# Side-chain requirements of a minibinder against ribosomal RNA small subunit methyltransferase G

The target is ribosomal RNA small subunit methyltransferase G from Eisenbacteria bacterium, modelled with this sequence: MRYSAQLLSWNRKHNLLSRADEANLVRKHVAASLGVFLCSPYVSGQRWIDVGTGAGFPGLILQLAEPAMPMTLLDSSRKRCDFLDAVTTELSPETKVINQRAEDFIATGDPVDGYDVVTTKAVASLDECIRRFGSLVRPGGRLLTFKGPQWSSELEEAATSQQFQSLRFVPESATRVPWIEAHIVTLFRQPG

The starting design is a 63-residue minibinder: MNADEQRAALLRLQEQLKGEIRENDPGVDPGLTRYFLSAVERFVASLIAYVNRQEAREKARRQ

Predicted structure:
Amino acid sequence: MRYSAQLLSWNRKHNLLSRADEANLVRKHVAASLGVFLCSPYVSGQRWIDVGTGAGFPGLILQLAEPAMPMTLLDSSRKRCDFLDAVTTELSPETKVINQRAEDFIATGDPVDGYDVVTTKAVASLDECIRRFGSLVRPGGRLLTFKGPQWSSELEEAATSQQFQSLRFVPESATRVPWIEAHIVTLFRQPG
Amino acid sequence: MNADEQRAALLRLQEQLKGEIRENDPGVDPGLTRYFLSAVERFVASLIAYVNRQEAREKARRQ
């Protein structure tokens, strides 16, 4: 099994893109990450958070492509966050890295209003994502997540959940990213 | 790789990403394609700036 955090260390100590196989893998992850902007281009003043960001996909890629955006990278793994701290110190020093479980971060109450855009590439089901961190999406904001071919059935199941309904989520779009084998599912949180 | 080789590799990455976007229609909005190509350029520019900073640090240490 490929360990993306190690492979996507960005070869900081060995120079970026120094190995051809690493360059191809980085290219594929970058291309997938940029697909988020197909669905939700950055609008000045928006707050973005990438939940379960791992090696920084998509969140770090998006921030580097839009340096003015305030980006928060959230991951529960100390090891992955140590890597992100090292990388962002050099590549994106204004990016915030938070080593917490999403539930614990939500409990801090910061920011009070939530985020305009919440991204996740995590493996968890849509229902699980909504239960754990749907409240990070401010009323009027959006959740964007990558899904494979089963996106429609997964969405139908998530839509019956109590948390999905109580947070007032509605499906907005499911966009095929043309250069990868994935869809980006966008959930809109209705203002109250 | 030296800094020149790193910059060249990053420019190749840029052209590969731009090629993938152009060859795969991202949608019906022509402004969206232009936006994507610009986003790729900004991303690569950030990485090139990093290479430039590291090169400058190395030169300063030698002097």

The site is largely helical and hydrophobic. Target residues Val30, Leu34, Phe37, Leu38, Ile61, Leu64 and Ala65 form a nonpolar surface, bordered by Arg27, Glu66, Glu90 and a loop carrying Trp179. The binder covers it with two helices. All structures and binding outcomes here come from computation, and none has been measured. Each step makes one replacement in the best design so far.

## The central surface and the target's Trp179 loop

In the first step, Ala39Trp is predicted to bind more loosely than the starting design. Alanine only grazes target Ala65, whereas tryptophan lies against target Phe37 and hydrogen-bonds to Glu66. However, binder Tyr35 loses those same interactions, and binder Phe36 also leaves Phe37. The indole appears to displace useful neighbours, and alanine is retained.

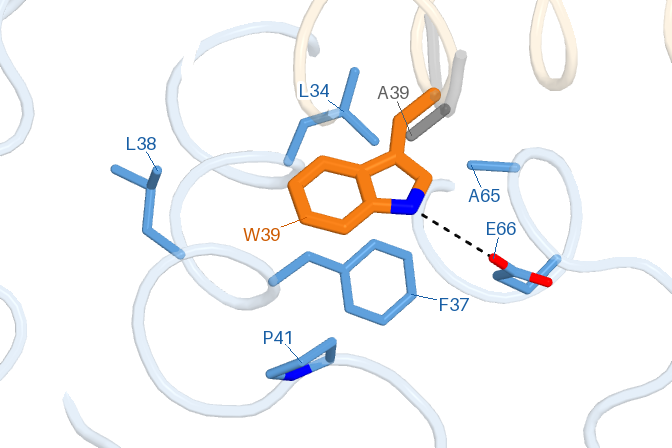
Ala39Trp near target Phe37 and Glu66, with the old side chain in gray, the new one in orange and target residues in blue. Dashes in these pictures mark polar contacts in a single prediction; the description keeps to bonds found in a majority of the models.

Asn24Met leaves the design a far stronger predicted binder and is carried forward. On the first helix, asparagine rests against target Pro178 and Trp179; methionine keeps both and also reaches Leu38. A flexible nonpolar chain probably suits this hydrophobic patch better than an amide. Binder Glu20 also gains hydrogen bonds to target Trp179, although some packing is lost elsewhere.

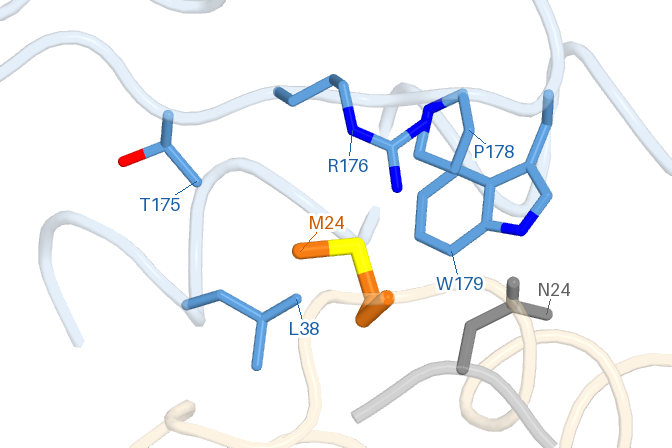
Asn24Met beside target Leu38, Pro178 and Trp179.

In the modelled complex, Phe43Lys sharply reduces affinity. The phenylalanine, on the second helix, sits among target Val30, Ile61, Leu64 and Ala65, while the lysine variant cannot be placed reliably. Burying a charge where an aromatic ring fits is the likely cost.

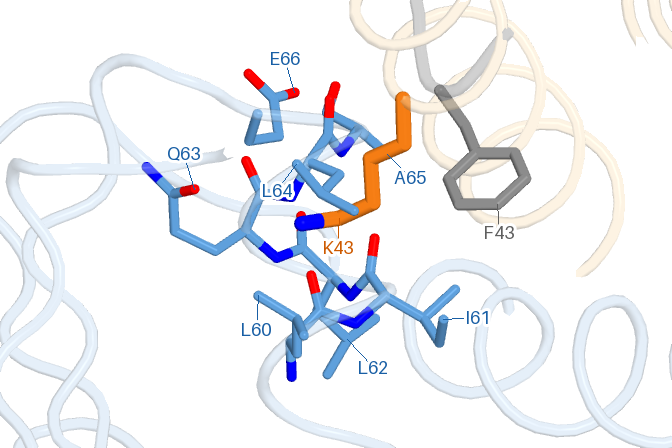
Phe43Lys, superimposed on the earlier design's pose, near target Ile61, Leu64 and Ala65.

## The periphery and the target's Glu90

Ala60Arg is likely a wash for predicted binding, and alanine stays. Near the binder's C-terminus, neither residue makes lasting contact with the target, so the added charge seems to have no partner.

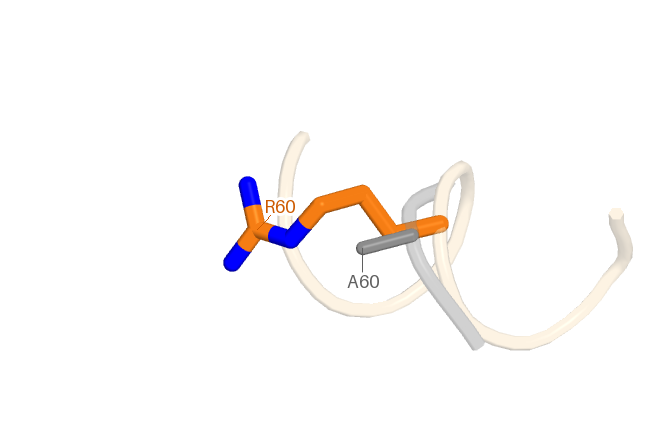
Ala60Arg, with no target residue near enough to be drawn.

With Arg53Met, binding is expected to be looser than in the best design so far. Arginine, late in the second helix, donates a hydrogen bond to the backbone of target Glu90. Methionine has no side-chain donor and merely brushes that residue, which may explain the decline.

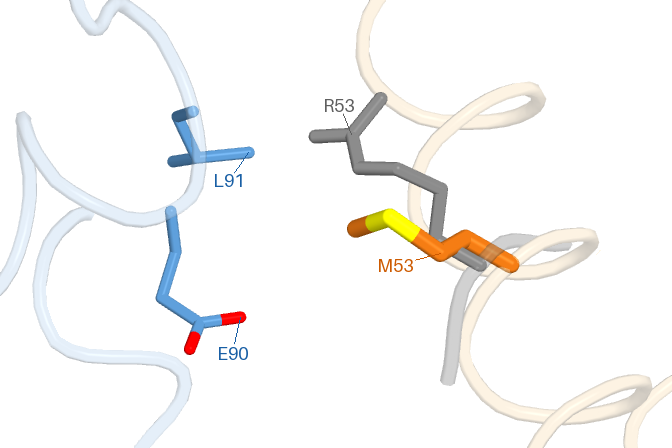
Arg53Met beside target Glu90 and Leu91.

Leu10Asp yields a weaker predicted binder. In this background, neither side chain at this first-helix position steadily touches the target, though binder Leu17 loses its contact with target Arg27. The contacts explain little; aspartate's low helix propensity may contribute.

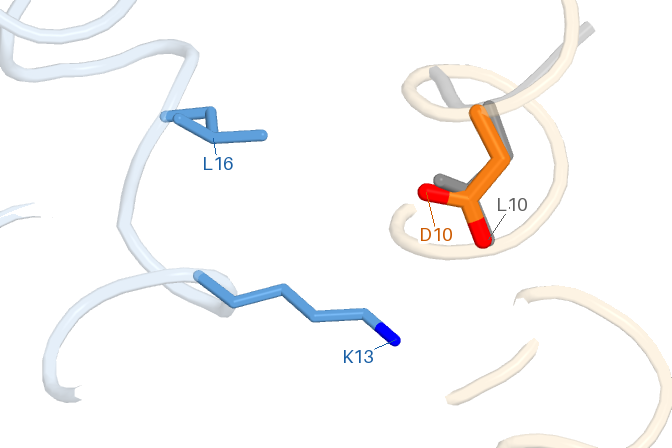
Leu10Asp with target Lys13 and Leu16.

Arg53Asn lowers the computed affinity. Asparagine can donate hydrogen bonds but seems too short to reach the backbone of target Glu90, and it finds no other stable partner. Some first-helix contacts also shift. Together with the methionine result, this suggests that the position needs both length and a donor.

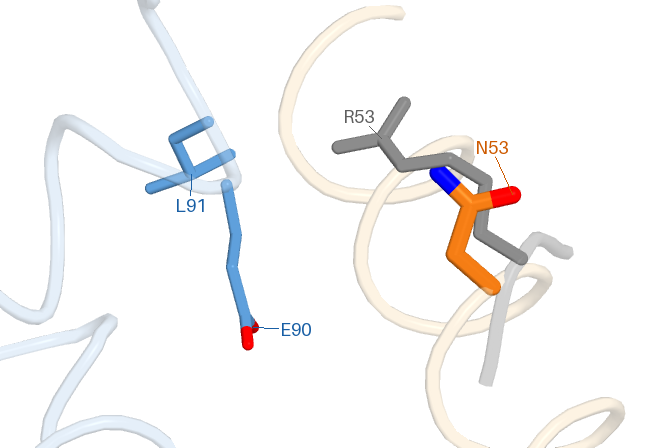
Arg53Asn beside target Glu90 and Leu91.

## The second helix, from target Leu91 to Phe37

Leu47Phe is predicted to be a large setback. Leucine contacts target Leu91, and phenylalanine adds target Trp10 and Leu64. Meanwhile, binder Leu17 parts from target Val30, and binder Glu20 loses its hydrogen bonds to target Trp179. The ring may gain local packing at the expense of how the first helix sits.

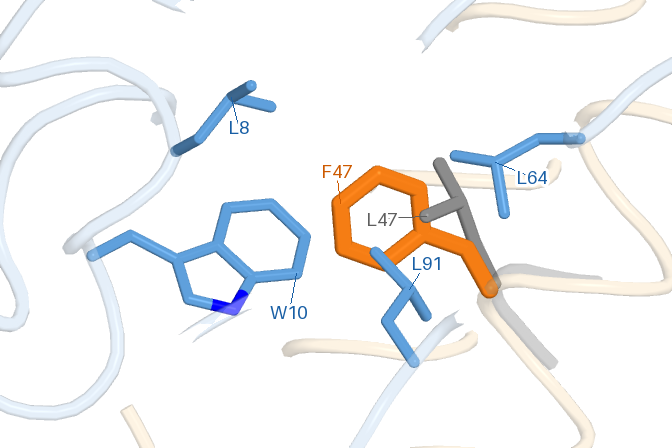
Leu47Phe among target Trp10, Leu64 and Leu91.

Leu47Tyr is expected to bind far more loosely than the best design so far. Tyrosine keeps only a glancing contact with target Leu91, and binder Leu17 again leaves target Val30. Both aromatic rings appear to fit poorly here, so leucine remains.

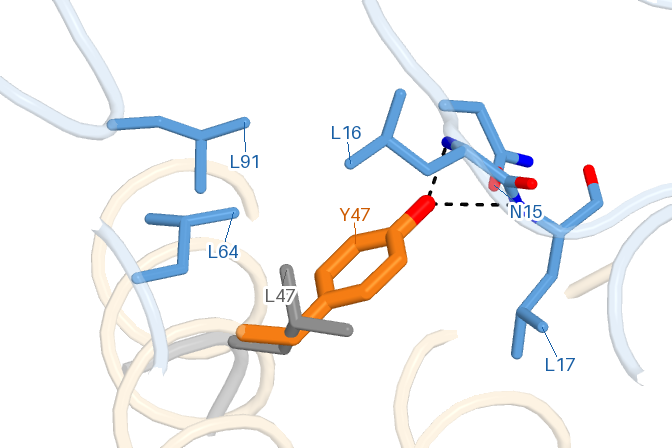
Leu47Tyr near target Leu16, Leu64 and Leu91.

Leu32Ile leaves the binder weaker in the prediction. Early in the second helix, leucine spans target Leu38 and Pro41, but isoleucine reaches only Leu38. Binder Ile21 and Met24 also lose target Leu38 and Pro178, respectively. Since the two isomers are similarly hydrophobic, shape is the probable cause.

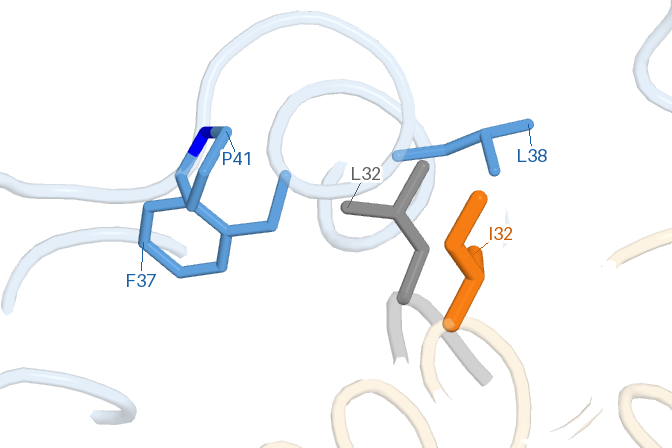
Leu32Ile beside target Phe37, Leu38 and Pro41.

In the modelled complex, Ala39Ile is strongly affinity-reducing. Alanine now rests on target Phe37. Isoleucine adds target Leu34, but the binder shifts, and its Ile21 and Leu32 lose target Leu38 and Pro41, respectively. As with tryptophan, extra bulk at this position seems to cost the surrounding contacts.

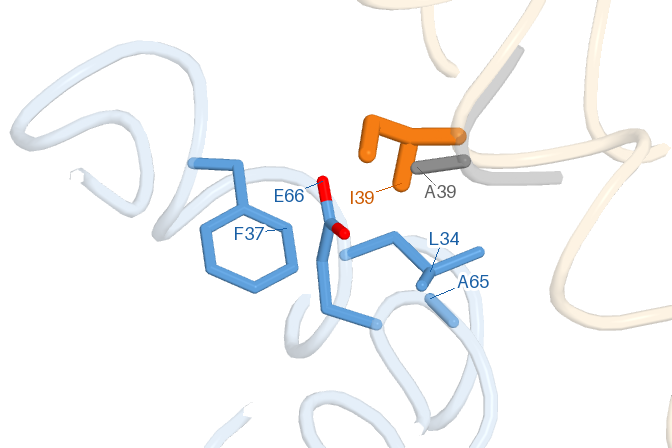
Ala39Ile among target Leu34, Phe37, Ala65 and Glu66.

## The charged borders at target Glu66 and Arg27

Arg42Tyr is likely a major setback for modelled binding. From the middle of the second helix, arginine lies against target Ala65, hydrogen-bonds to its backbone and forms a salt bridge with target Glu66. Tyrosine preserves only the packing, which points to the polar interactions as the important contribution.

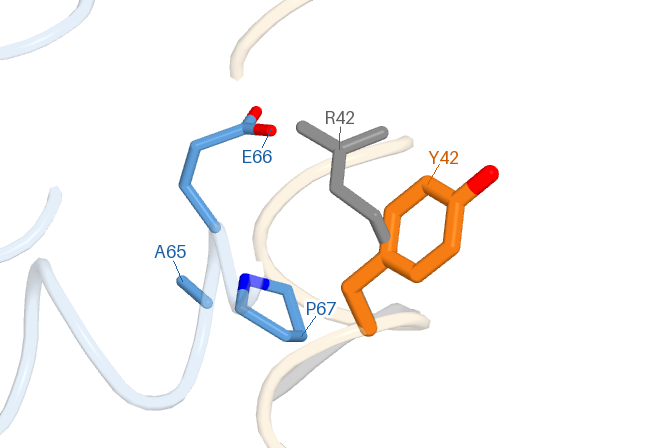
Arg42Tyr beside target Ala65, Glu66 and Pro67.

Glu20Lys is predicted to bind on par with the best design so far and is not adopted. On the first helix, glutamate forms a salt bridge with target Arg27, touches Ala31, and both packs against and hydrogen-bonds to Trp179. Lysine retains only the Trp179 packing, while binder Leu47 gains target Tyr3. The contacts do not readily explain this tolerance, although polar interactions that compete with water often contribute little.

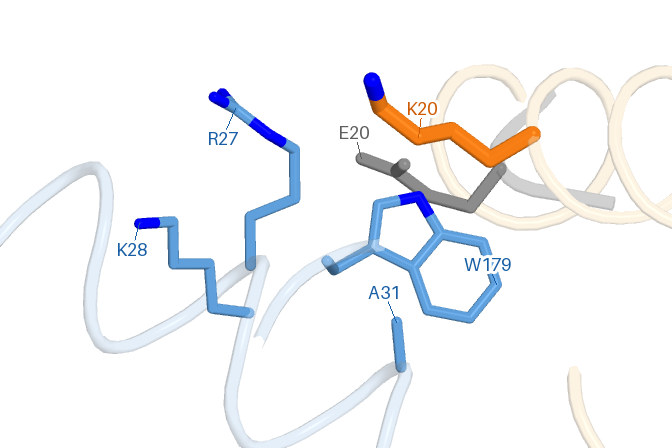
Glu20Lys near target Arg27, Ala31 and Trp179.

## The nonpolar patches at target Leu91 and Leu38

Leu47Ile gives a weaker predicted binder. Isoleucine keeps target Leu91 and adds Leu7, yet binder Leu17 loses target Val30. That loss accompanies every replacement tried at position 47, suggesting that leucine's shape helps both helices sit on the target together.

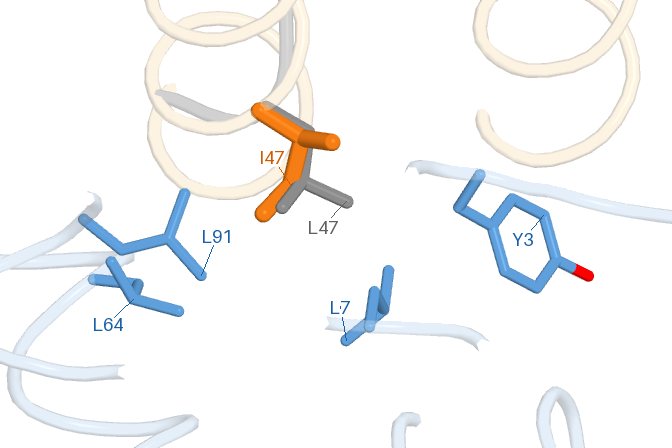
Leu47Ile among target Tyr3, Leu7, Leu64 and Leu91.

Phe36Ala enhances the computed affinity and is carried forward. Phenylalanine reaches from the second helix to target Leu34, Gly35, Leu38 and Trp179, whereas alanine touches only Leu38. The first helix takes up part of the vacated surface, with binder Ile21 meeting target Leu34 and binder Met24 meeting target Gly35. Removing the ring plausibly relieves crowding, and the gain comes even though binder Glu20 loses its hydrogen bonds to target Trp179.

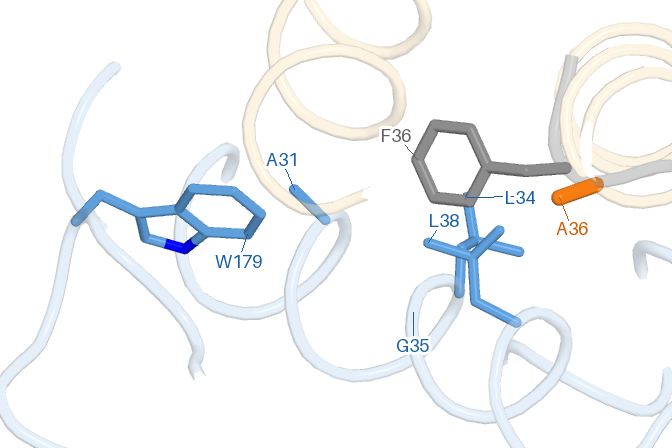
Phe36Ala among target Leu34, Gly35, Leu38 and Trp179.

## The rim at target Arg27 and Leu64

Gln16Arg is likely a wash for predicted affinity, so glutamine stays. Both side chains lie against target Arg27 from the first helix. Arginine brings a like charge close to it, but solvent exposure and flexibility may soften the repulsion.

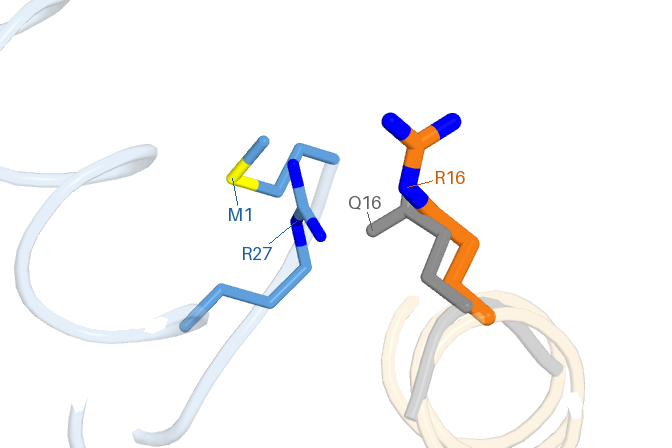
Gln16Arg with target Met1 and Arg27.

Ser46Ala is expected to bind about as tightly as the best design so far, and serine is kept. On the second helix, serine touches target Leu64 and hydrogen-bonds to its backbone. Alanine keeps the packing alone, so the bond appears dispensable, or is perhaps offset by alanine's greater helix propensity.

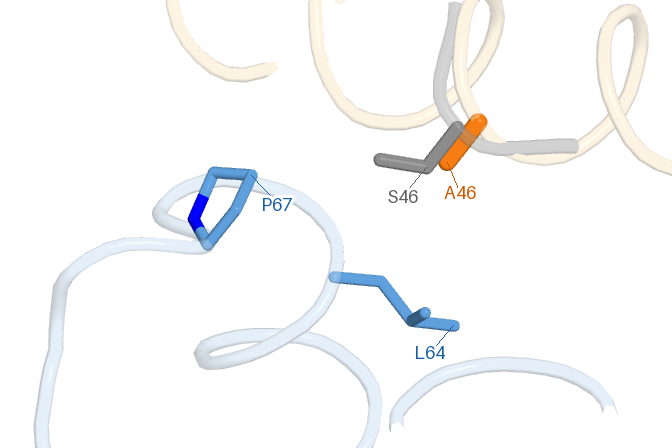
Ser46Ala beside target Leu64 and Pro67.

## The interface as a whole

The best design overall carries Asn24Met and Phe36Ala. Its interface is confidently modelled, and its predicted binding is far better than that of the starting design.

Its sequence is: MNADEQRAALLRLQEQLKGEIREMDPGVDPGLTRYALSAVERFVASLIAYVNRQEAREKARRQ

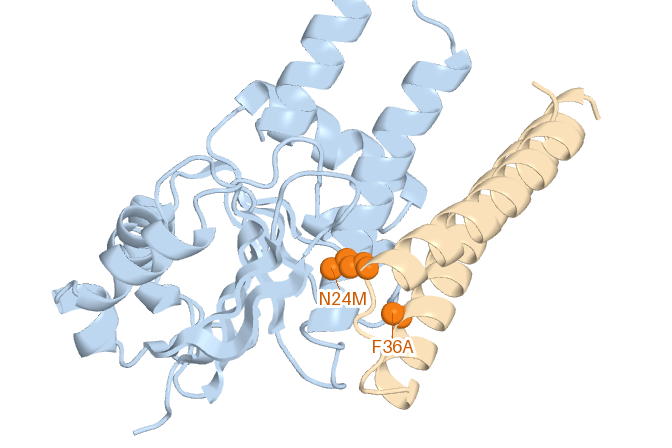
The final complex, with the target in pale blue, the binder in pale orange and the Asn24Met and Phe36Ala side chains as orange spheres.

The predictions favor a closely fitted hydrophobic core. Binder position 43 suits an aromatic ring against target Val30, Ile61, Leu64 and Ala65, and position 24 suits a long, flexible nonpolar chain between target Leu38 and the Trp179 loop. Leucine is preferred at binder positions 32 and 47, although Leu47 makes no steady target contact in the final model. Alanine is preferred at position 39 and, at least alongside Met24, at position 36.

At the borders, the predictions favor binder arginines at position 42, facing target Ala65 and Glu66, and at position 53, reaching the backbone of target Glu90. Binder positions 16, 20, 46 and 60 each tolerate the one replacement tried. The changes to avoid in the binder are lysine at 43, aspartate at 10, bulk at 39, aromatic rings at 42 or 47, and β-branching at 32 or 47. In these models, a side chain's own contacts are a poor guide unless the effect on its neighbours is also considered.